# Tuning an antibody Fv against trafficking protein particle complex subunit 2-like protein

Target, from Microbotryomycetes: MLSILSIAVLGRHGNPLFLESYSSRRGGQTDLKWHYAANTALDFFEERELPAAKTTESYLGMLFAMEDYAVYGYQTNTRVKFVLAIALADAVVRDLDVKTIFRAIHNAYIAHISNPFTSAETDNPAAFAAPIRSVKFKRAMDAIAGRSISAASTDS

Starting antibody: VH: EVKLEESGGGLVQPGGSMKLSCVASGITFSDYSLSWVRQSPEKGLEWVAEIRIERLNYATHYAASVKGRFTISRDDSKSSVYLQMNNLRPEDTGIYYCTTNFSLNPEENYWGQGTSLTVSS VL: DIVLTQSPASLAVSLGQRATISCRASESVIRVYINDLNWFQQRPGQPPKLLIYAASFLASGVPARFSGSGSGTDFSLNIHPMEEDDTAMYFCQQIRKRPYTFGGGTKLEIK

Folding the sequences together gives this model.
């Protein structure tokens, strides 16, 4: 099974909407690591928009890799960006599995922006790139990452 | 142990051409984006051009003052980056450094010693 | 273009004392929670050397007497205690967006 270390959602202009660490060590240097990974991913989104792109497919594949993790990208038609950091382990990371994860993230995002109460709570209805404060969305991301959650925090 | 060595600078007349080279050692060159940065007393440090890695489609970017006149390129098999400079102007005078841009490890920012370019009649 | 304004242009500091150099950006340099602001030291006849990245993090091999602070548009480089080897030009740089720009520099001297 894939080990998801971080999930990020970035707005049209690269502004962070959601960023969560799922690695076993958190705080300090770990937070900086995933902030940098998302920041670096923006470079790859920018360059994949250049003339060499042959397809408008949302899934961009692996953007870059480090010794112990790889970062994957996905961009919606509205230029919202999803970033996954996945641990490099003995198991092979397959594009199909990563695509499945991104589709789950995308569905959760669509549900979030399509909720009338969520949209009414933002300062600007046209600014669907506002930071995501939803507990429901966070739980969906936690579930995708396979993060254990107490029974009191189970989404249903 | 990391070395970037620029060459190809010199004296050139306005309207002339010059090609700068930079050879790297002590790094895995293909992992690094490269930039040219120039320095003059009048303008200080000025970013000139950038070329990204293969995974970023070797994308190139230029400062507005040199766009259309300068071309950056790289040859990963020779661990080299180049700057072709055409239609040179006196304001292009300065010391030209090649530098690494490696956003994955932002502290890995290496610079060469620079090569001097003088554009004068 | 993001304009970086450094102050002072020149600074003389006694050995062992604290030197503070400021850098102000014309717009925020934050991208994905990271301040895309670097500090460089340039000794006479040498290329720039990275001291601080992301406003506050020491580059590998840089002594702990260097520190960076600030966020958004206002940044400081601190050197304490000041040593003889610290006589140099100091530059801030933003990499938030192209063109990547540098501050005008601060000349730091002993005494």
């Amino acid at each position: 099974m894939l080990s998801i270390l971080s999930i990020a959602v970035l707005g049209r202009h690269g502004n962070p909407l959601f960023l969560e660490s799922y690695s076993s060590r958190r705080g300090g240097q770990t937070d900086l690591k995933w902030h940098y990974a998302a920041n670096t991913a923006l470079d790859f989104f920018e360059e994949r928009e250049l003339p060499a792109a042959k397809t408008t497919e949302s899934y961009l594949g692996m953007l870059f890799a480090m010794e112990d993790y790889a970062v994957y990208g996905y961009q919606t038609n509205t230029r919202v960006k999803f970033v996954l950091a996945i641990a490099l382990a003995d198991a092979v990371v397959r594009d199909l599995d990563v695509k499945t994860i991104f589709r789950a993230i995308h569905n959760a995002y669509i549900a979030h922006i399509s909720n009338p109460f969520t949209s009414a709570e933002t300062d600007n209805p046209a600014a669907f790139a506002a930071p995501i404060r939803s507990v429901k969305f966070k739980r969906a991301m936690d579930a995708i990452a396979g993060r254990s959650i107490s029974a009191a925090s189970t989404d249903s | 142990e990391v070395k970037l060595e620029e060459s190809g600078g010199g004296l050139v007349q306005p309207g002339g051409s010059m090609k700068l080279s930079c050879v790297a050692s002590g790094i895995t060159f293909s992992d690094y984006s490269l930039s040219w940065v120039r320095q003059s007393p009048e303008k200080g440090l000025e970013w000139v051009a950038e070329i990204r890695i293969e995974r970023l489609n070797y994308a190139t970017h230029y400062a507005a003052s040199v766009k259309g006149r300068f071309t950056i390129s790289r040859d990963d098999s020779k661990s080299s980056v180049y700057l072709q400079m055409n239609n040179l102007r006196p304001e292009d005078t300065g010391i030209y450094y090649c530098t690494t841009n490696f956003s994955l490890n932002p502290e890995e920012n290496y610079w060469g010693q620079g090569t001097s370019l003088t554009v004068s009649s | 273009d993001i304009v970086l304004t450094q102050s002072p242009a020149s600074l003389a500091v006694s050995l062992g004392q604290r030197a503070t150099i400021s850098c102000r950006a014309s717009e925020s340099v934050i991208r994905v929670y990271i301040n895309d602001l670097n500090w460089f030291q340039q000794r006479p006849g040498q290329p720039p050397k990275l001291l601080i990245y992301a406003a506050s993090f020491l580059a590998s091999g840089v002594p702990a007497r260097f520190s960076g602070s600030g966020s958004g548009t206002d940044f400081s480089l601190n050197i304490h205690p000041m040593e003889e080897d610290d006589t140099a030009m100091y530059f801030c740089q933003q990499i938030r967006k192209r063109p990547y720009t540098f501050g005008g520099g601060t000349k730091l001297e002993i005494k």

The site centres on a helical stretch of the target from Leu32 to Arg48, offering aromatic Tyr36 and Phe44, polar Asn39, and acidic Asp43, Glu46 and Glu47. A neighbouring strand adds hydrophobic Phe64 and Met66.

Antibody residues are marked VH or VL, and unmarked residues belong to the target. Numbering runs sequentially along each chain, without a standard antibody scheme. Every structure here is computed, and every binding outcome is inferred from those models rather than measured. The parent sequence is the best design so far.

## CDR-H2 and the CDR3 loops

Problem: What does VH R55W, a tryptophan for an arginine in CDR-H2, do to the starting design?

Solution: The modelled interaction gets much weaker, and the mutation is dropped. VH Arg55 rests against Met62 and hydrogen-bonds to its backbone, despite lying near positively charged Arg48. With tryptophan the antibody cannot be placed reliably, so there are no new contacts to explain the loss.

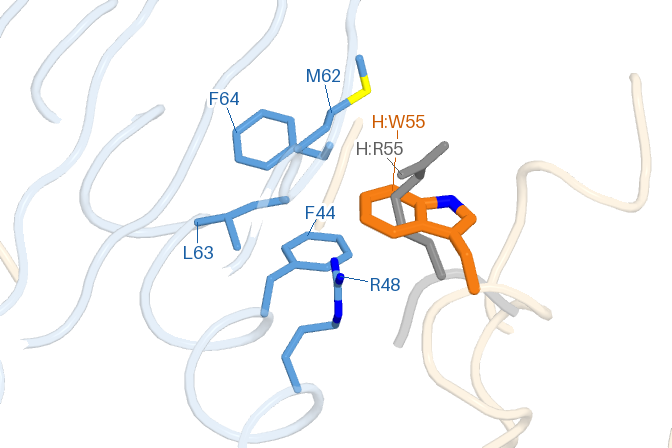
VH R55W beside Phe44, Arg48 and Met62, with the old side chain gray, the new one orange and target residues blue. Each close-up shows one of several predicted models, with close polar atoms joined by dashes; only those that persist from model to model count as bonds in the text.

Problem: How do VH R55G and VH A59S, both in CDR-H2, fare together?

Solution: Predicted affinity falls steeply, and neither is kept. In the parent, VH Arg55 meets Met62 and VH Ala59 lies against Glu47, while the variant has no dependable binding geometry. Glycine adds flexibility and serine adds polarity, but their effects cannot be separated here.

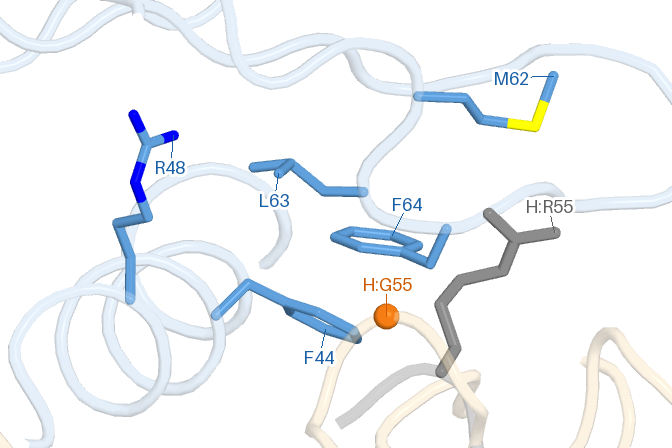
VH R55G near Phe44, Arg48 and Met62.

Problem: VL I95K trades a hydrophobic side chain in CDR-L3 for a positive one. What follows?

Solution: The design is predicted to bind more tightly and becomes the parent sequence. Neither side chain touches the target consistently, and VL Asp36 loses its hydrogen bond to Asn39, so the contacts do not explain the gain. Longer-range attraction to the acidic helix is one possibility.

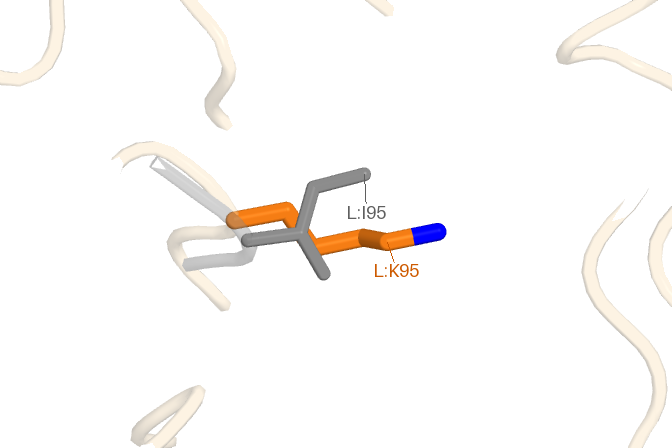
VL I95K, with no target residue near enough to draw.

Problem: What comes of placing an aromatic ring in CDR-H2 with VH I53Y?

Solution: Predicted affinity stays about level, so isoleucine remains. VH Ile53 only grazes Phe44, whereas tyrosine settles against it. Fuller contact need not bring a net benefit.

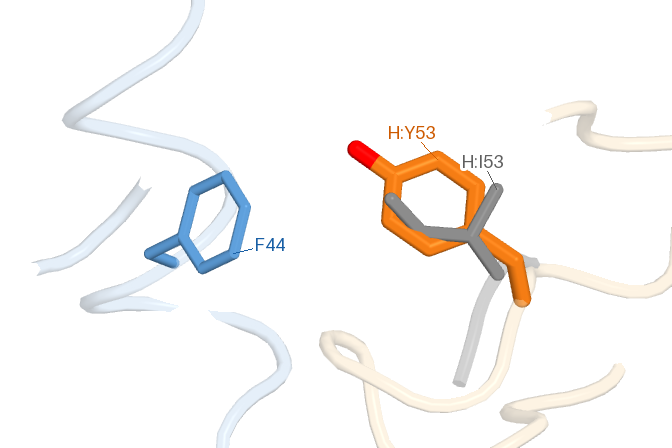
VH I53Y next to Phe44.

Problem: How does CDR-H3 take the lysine of VH N105K?

Solution: Predicted affinity rises, and the mutation joins VL I95K in the parent sequence. The asparagine has no lasting target contact, and lysine merely brushes Met66. So light a touch explains little, though added positive charge may again suit the acidic site.

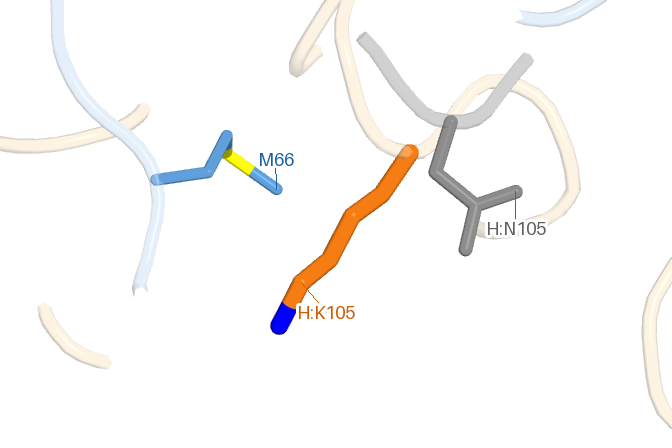
VH N105K next to Met66.

## Along the helix, from Leu32 to Arg48

Problem: What happens when VL D36H in CDR-L1 accompanies VL F57Y in CDR-L2?

Solution: The modelled interaction gets stronger, and both are carried forward. VL Asp36 has no stable target contact in the parent, whereas histidine hydrogen-bonds to Asn39, as the backbone of VL Val32 now does too. Either ring at VL position 57 lies against Leu32.

Some packing is lost: VH Leu56 with Glu47, VL Arg31 with Asn39, and VL Val32 with Ala38. New hydrogen bonds and less negative charge plausibly outweigh this, but neither mutation can take sole credit.

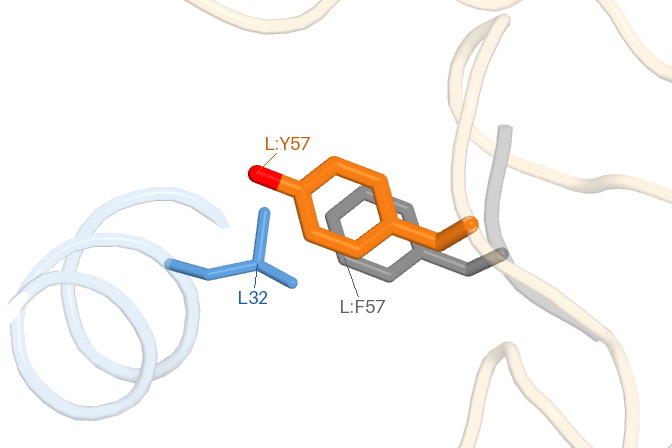
VL F57Y beside Leu32.

Problem: VH R55K keeps a positive charge, while VL Y57N removes a ring. What is their joint effect?

Solution: Predicted binding is about unchanged, and the parent stands. VH Arg55 by now lies against Phe44, near Arg48, and hydrogen-bonds to the backbones of Met62 and Leu63. Lysine retains only the Phe44 contact, and VL Asn57 scarcely reaches Leu32. Relief of repulsion from Arg48 may offset these losses.

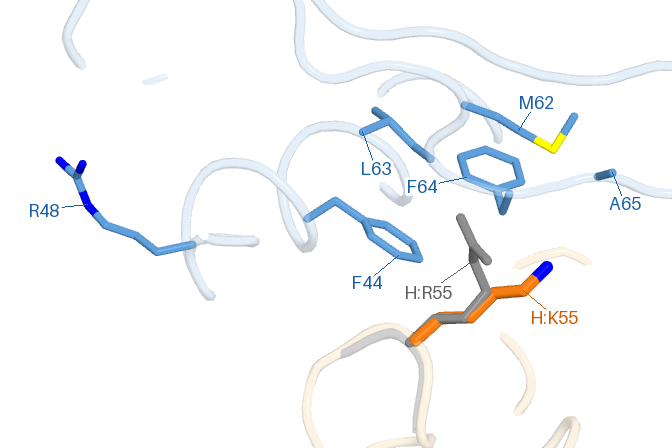
VH R55K among Phe44, Arg48, Met62 and Leu63.

Problem: What does a proline do in CDR-L1, as VL R31P?

Solution: This design is predicted to bind far more weakly and is set aside. VL Arg31 forms salt bridges with Asp43 and Glu46, hydrogen-bonds with Asn39 and leans on Leu42. Proline instead meets Asn15 and Pro16.

The hydrogen bonds from VH His61 to Glu47 and VL Val32 to Asn39 also vanish, and VH Arg55 moves away from Arg48. Proline lacks both a charge and a backbone NH, so it probably removes an anchor and lets the antibody shift.

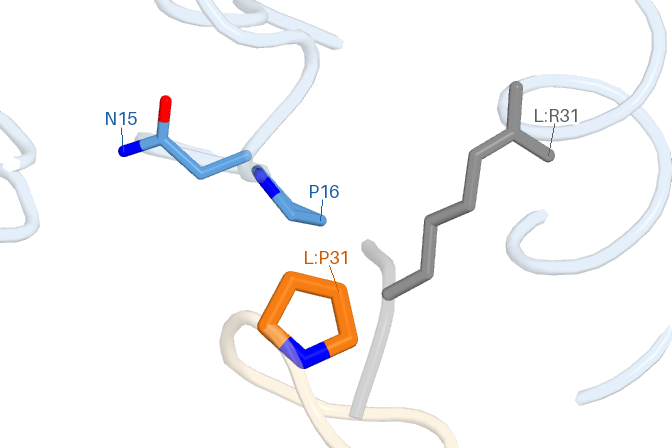
VL R31P near Asn15 and Pro16, with the parent laid onto the new pose.

Problem: VL Y53F removes a hydroxyl from the framework. How does the design respond?

Solution: The modelled interaction is about as strong as before, and tyrosine stays. Both rings sit against Tyr36, suggesting that the hydroxyl adds little. Elsewhere, VH Leu56 regains contact with Glu47.

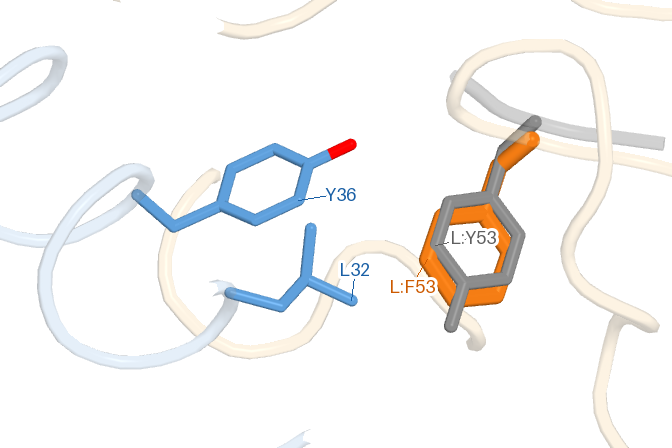
VL Y53F beside Leu32 and Tyr36.

Problem: What about a shorter, neutral side chain in CDR-H2, with VH R55N?

Solution: Predicted affinity hardly moves, leaving the parent in place. Asparagine keeps the Phe44 contact and gives up arginine's bonds to Met62 and Leu63. Its backbone hydrogen-bonds to Arg48, the like-charge pairing disappears, and VH Leu56 touches Glu47, so gains may balance losses.

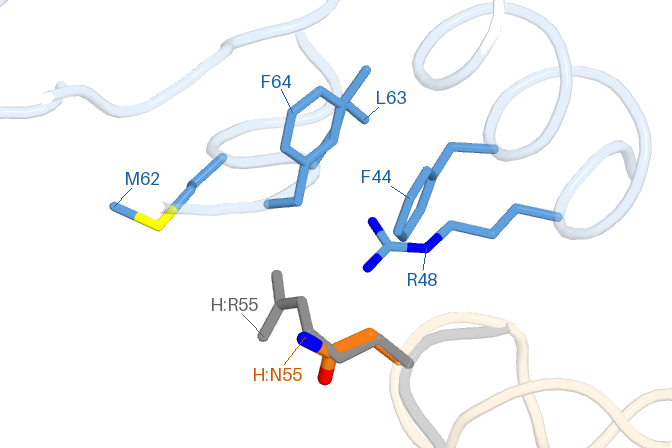
VH R55N near Phe44, Arg48, Met62 and Leu63.

## Around His35, Tyr36 and the neighbouring strand

Problem: VL V32S and VL I34S make CDR-L1 more polar. What is the result?

Solution: A large fall in predicted affinity follows, and the pair is discarded. VL Ser32 still touches Asn39 but lacks valine's backbone hydrogen bond. VL Ser34 only skims His35 and Tyr36, against which isoleucine nestles.

VL Tyr33 gains contact with Leu10 and hydrogen bonds to the backbones of Val9 and Phe18. However, VH Arg52 and VL Arg98 lose their salt bridges to Glu47, and VL Arg31 loses its backbone bond to Asn39. One or both branched side chains probably help seat the loop and, through it, the wider interface.

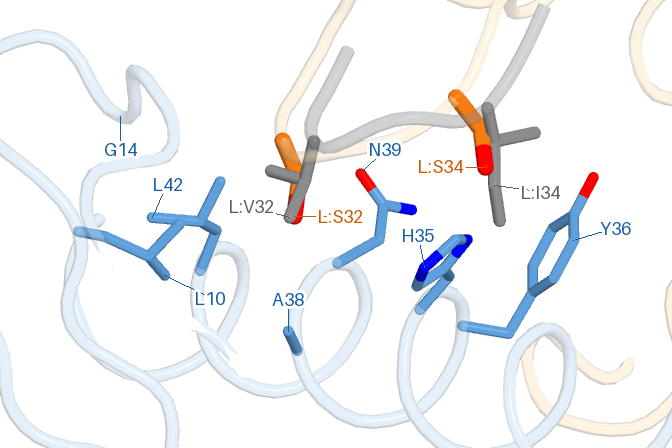
VL V32S and VL I34S near Leu10, His35, Tyr36 and Asn39.

Problem: What does trimming a single carbon, with VL I34V, change?

Solution: The design is predicted to bind about as tightly as the parent, which is retained. Valine preserves the contacts with His35 and Tyr36, and VL His36 gains packing against Asn39. A smaller branched hydrophobic residue appears sufficient.

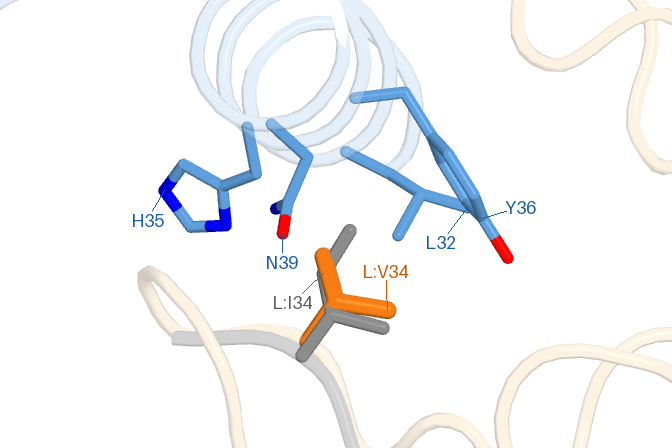
VL I34V beside Leu32, His35, Tyr36 and Asn39.

Problem: How does VL I34V fare when combined with VH R55G?

Solution: Predicted affinity holds roughly steady, and neither is adopted. Valine again meets His35 and Tyr36. Glycine loses arginine's hydrogen bonds and just grazes Phe44 and Arg48, while VH Leu56 gains contacts with Asp43 and Glu47.

The earlier design with this glycine fares much worse. The improved parent may be more forgiving, or VH A59S may be responsible there; these designs cannot tell which.

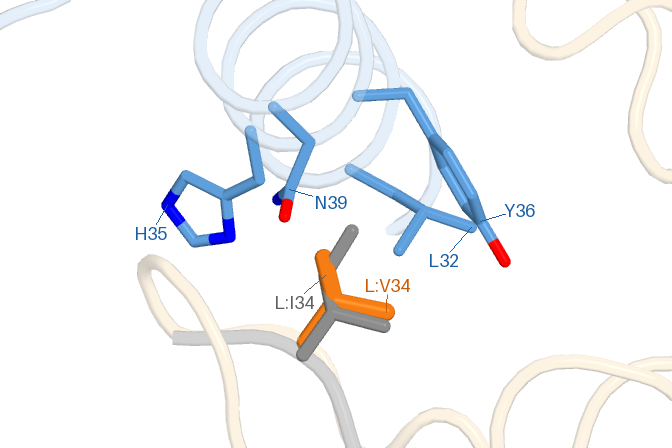
VL I34V in the paired design, near His35 and Tyr36.

Problem: What is the effect of shortening a CDR-H3 side chain with VH L104V?

Solution: Modelled binding remains much the same, so leucine is kept. Both residues fit against Thr40, Phe64 and Met66, suggesting that this largely hydrophobic patch accepts either size. VH Leu56 again picks up Glu47.

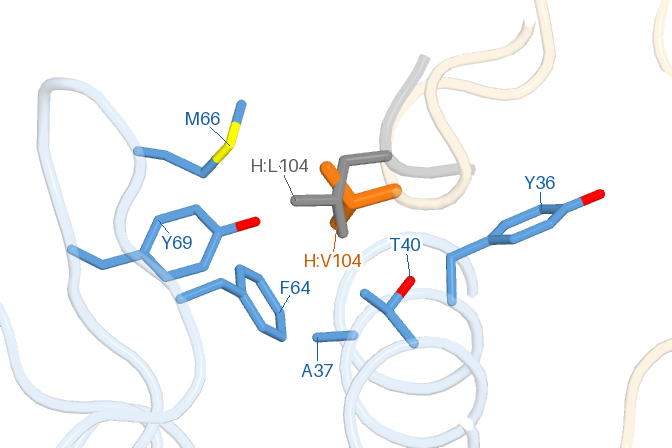
VH L104V against Thr40, Phe64 and Met66.

## The whole interface

The best design carries VH N105K with VL D36H, VL F57Y and VL I95K. It is predicted to bind far more tightly than the start, and its interface is modelled with confidence.

Final sequence: VH: EVKLEESGGGLVQPGGSMKLSCVASGITFSDYSLSWVRQSPEKGLEWVAEIRIERLNYATHYAASVKGRFTISRDDSKSSVYLQMNNLRPEDTGIYYCTTNFSLKPEENYWGQGTSLTVSS VL: DIVLTQSPASLAVSLGQRATISCRASESVIRVYINHLNWFQQRPGQPPKLLIYAASYLASGVPARFSGSGSGTDFSLNIHPMEEDDTAMYFCQQKRKRPYTFGGGTKLEIK

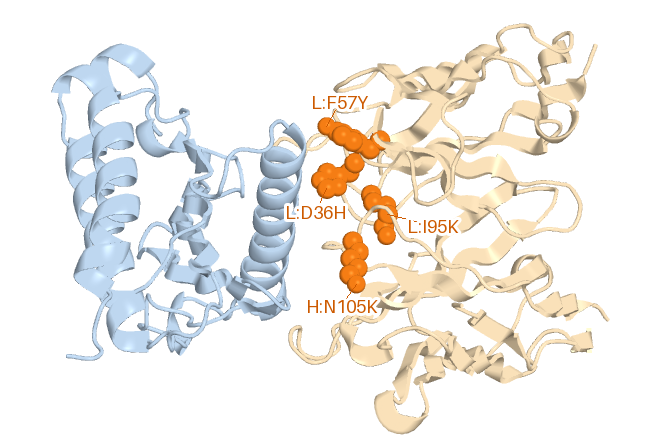
The final complex, with the target pale blue, the antibody pale orange and side chains that differ from the start as orange spheres.

The predictions favor positive side chains facing the acidic helix: VL Arg31 at Asp43 and Glu46, VH Arg52 at Asp43 and Glu47, and VL Arg98 at Glu47. Lysines at VL 95 and VH 105 help despite little direct contact. Asn39 takes hydrogen bonds from the CDR-L1 backbone and from VL His36, which is favored together with VL Tyr57.

The models also suggest keeping a branched hydrophobic residue at VL 34 and a ring at VL 53 against Tyr36, with leucine or valine at VH 104 against Phe64 and Met66. VH 55 accepts several side chains in the improved antibody. The predictions argue against proline at VL 31, paired serines at VL 32 and 34, and, at least in the starting design, VH R55W or VH R55G with VH A59S.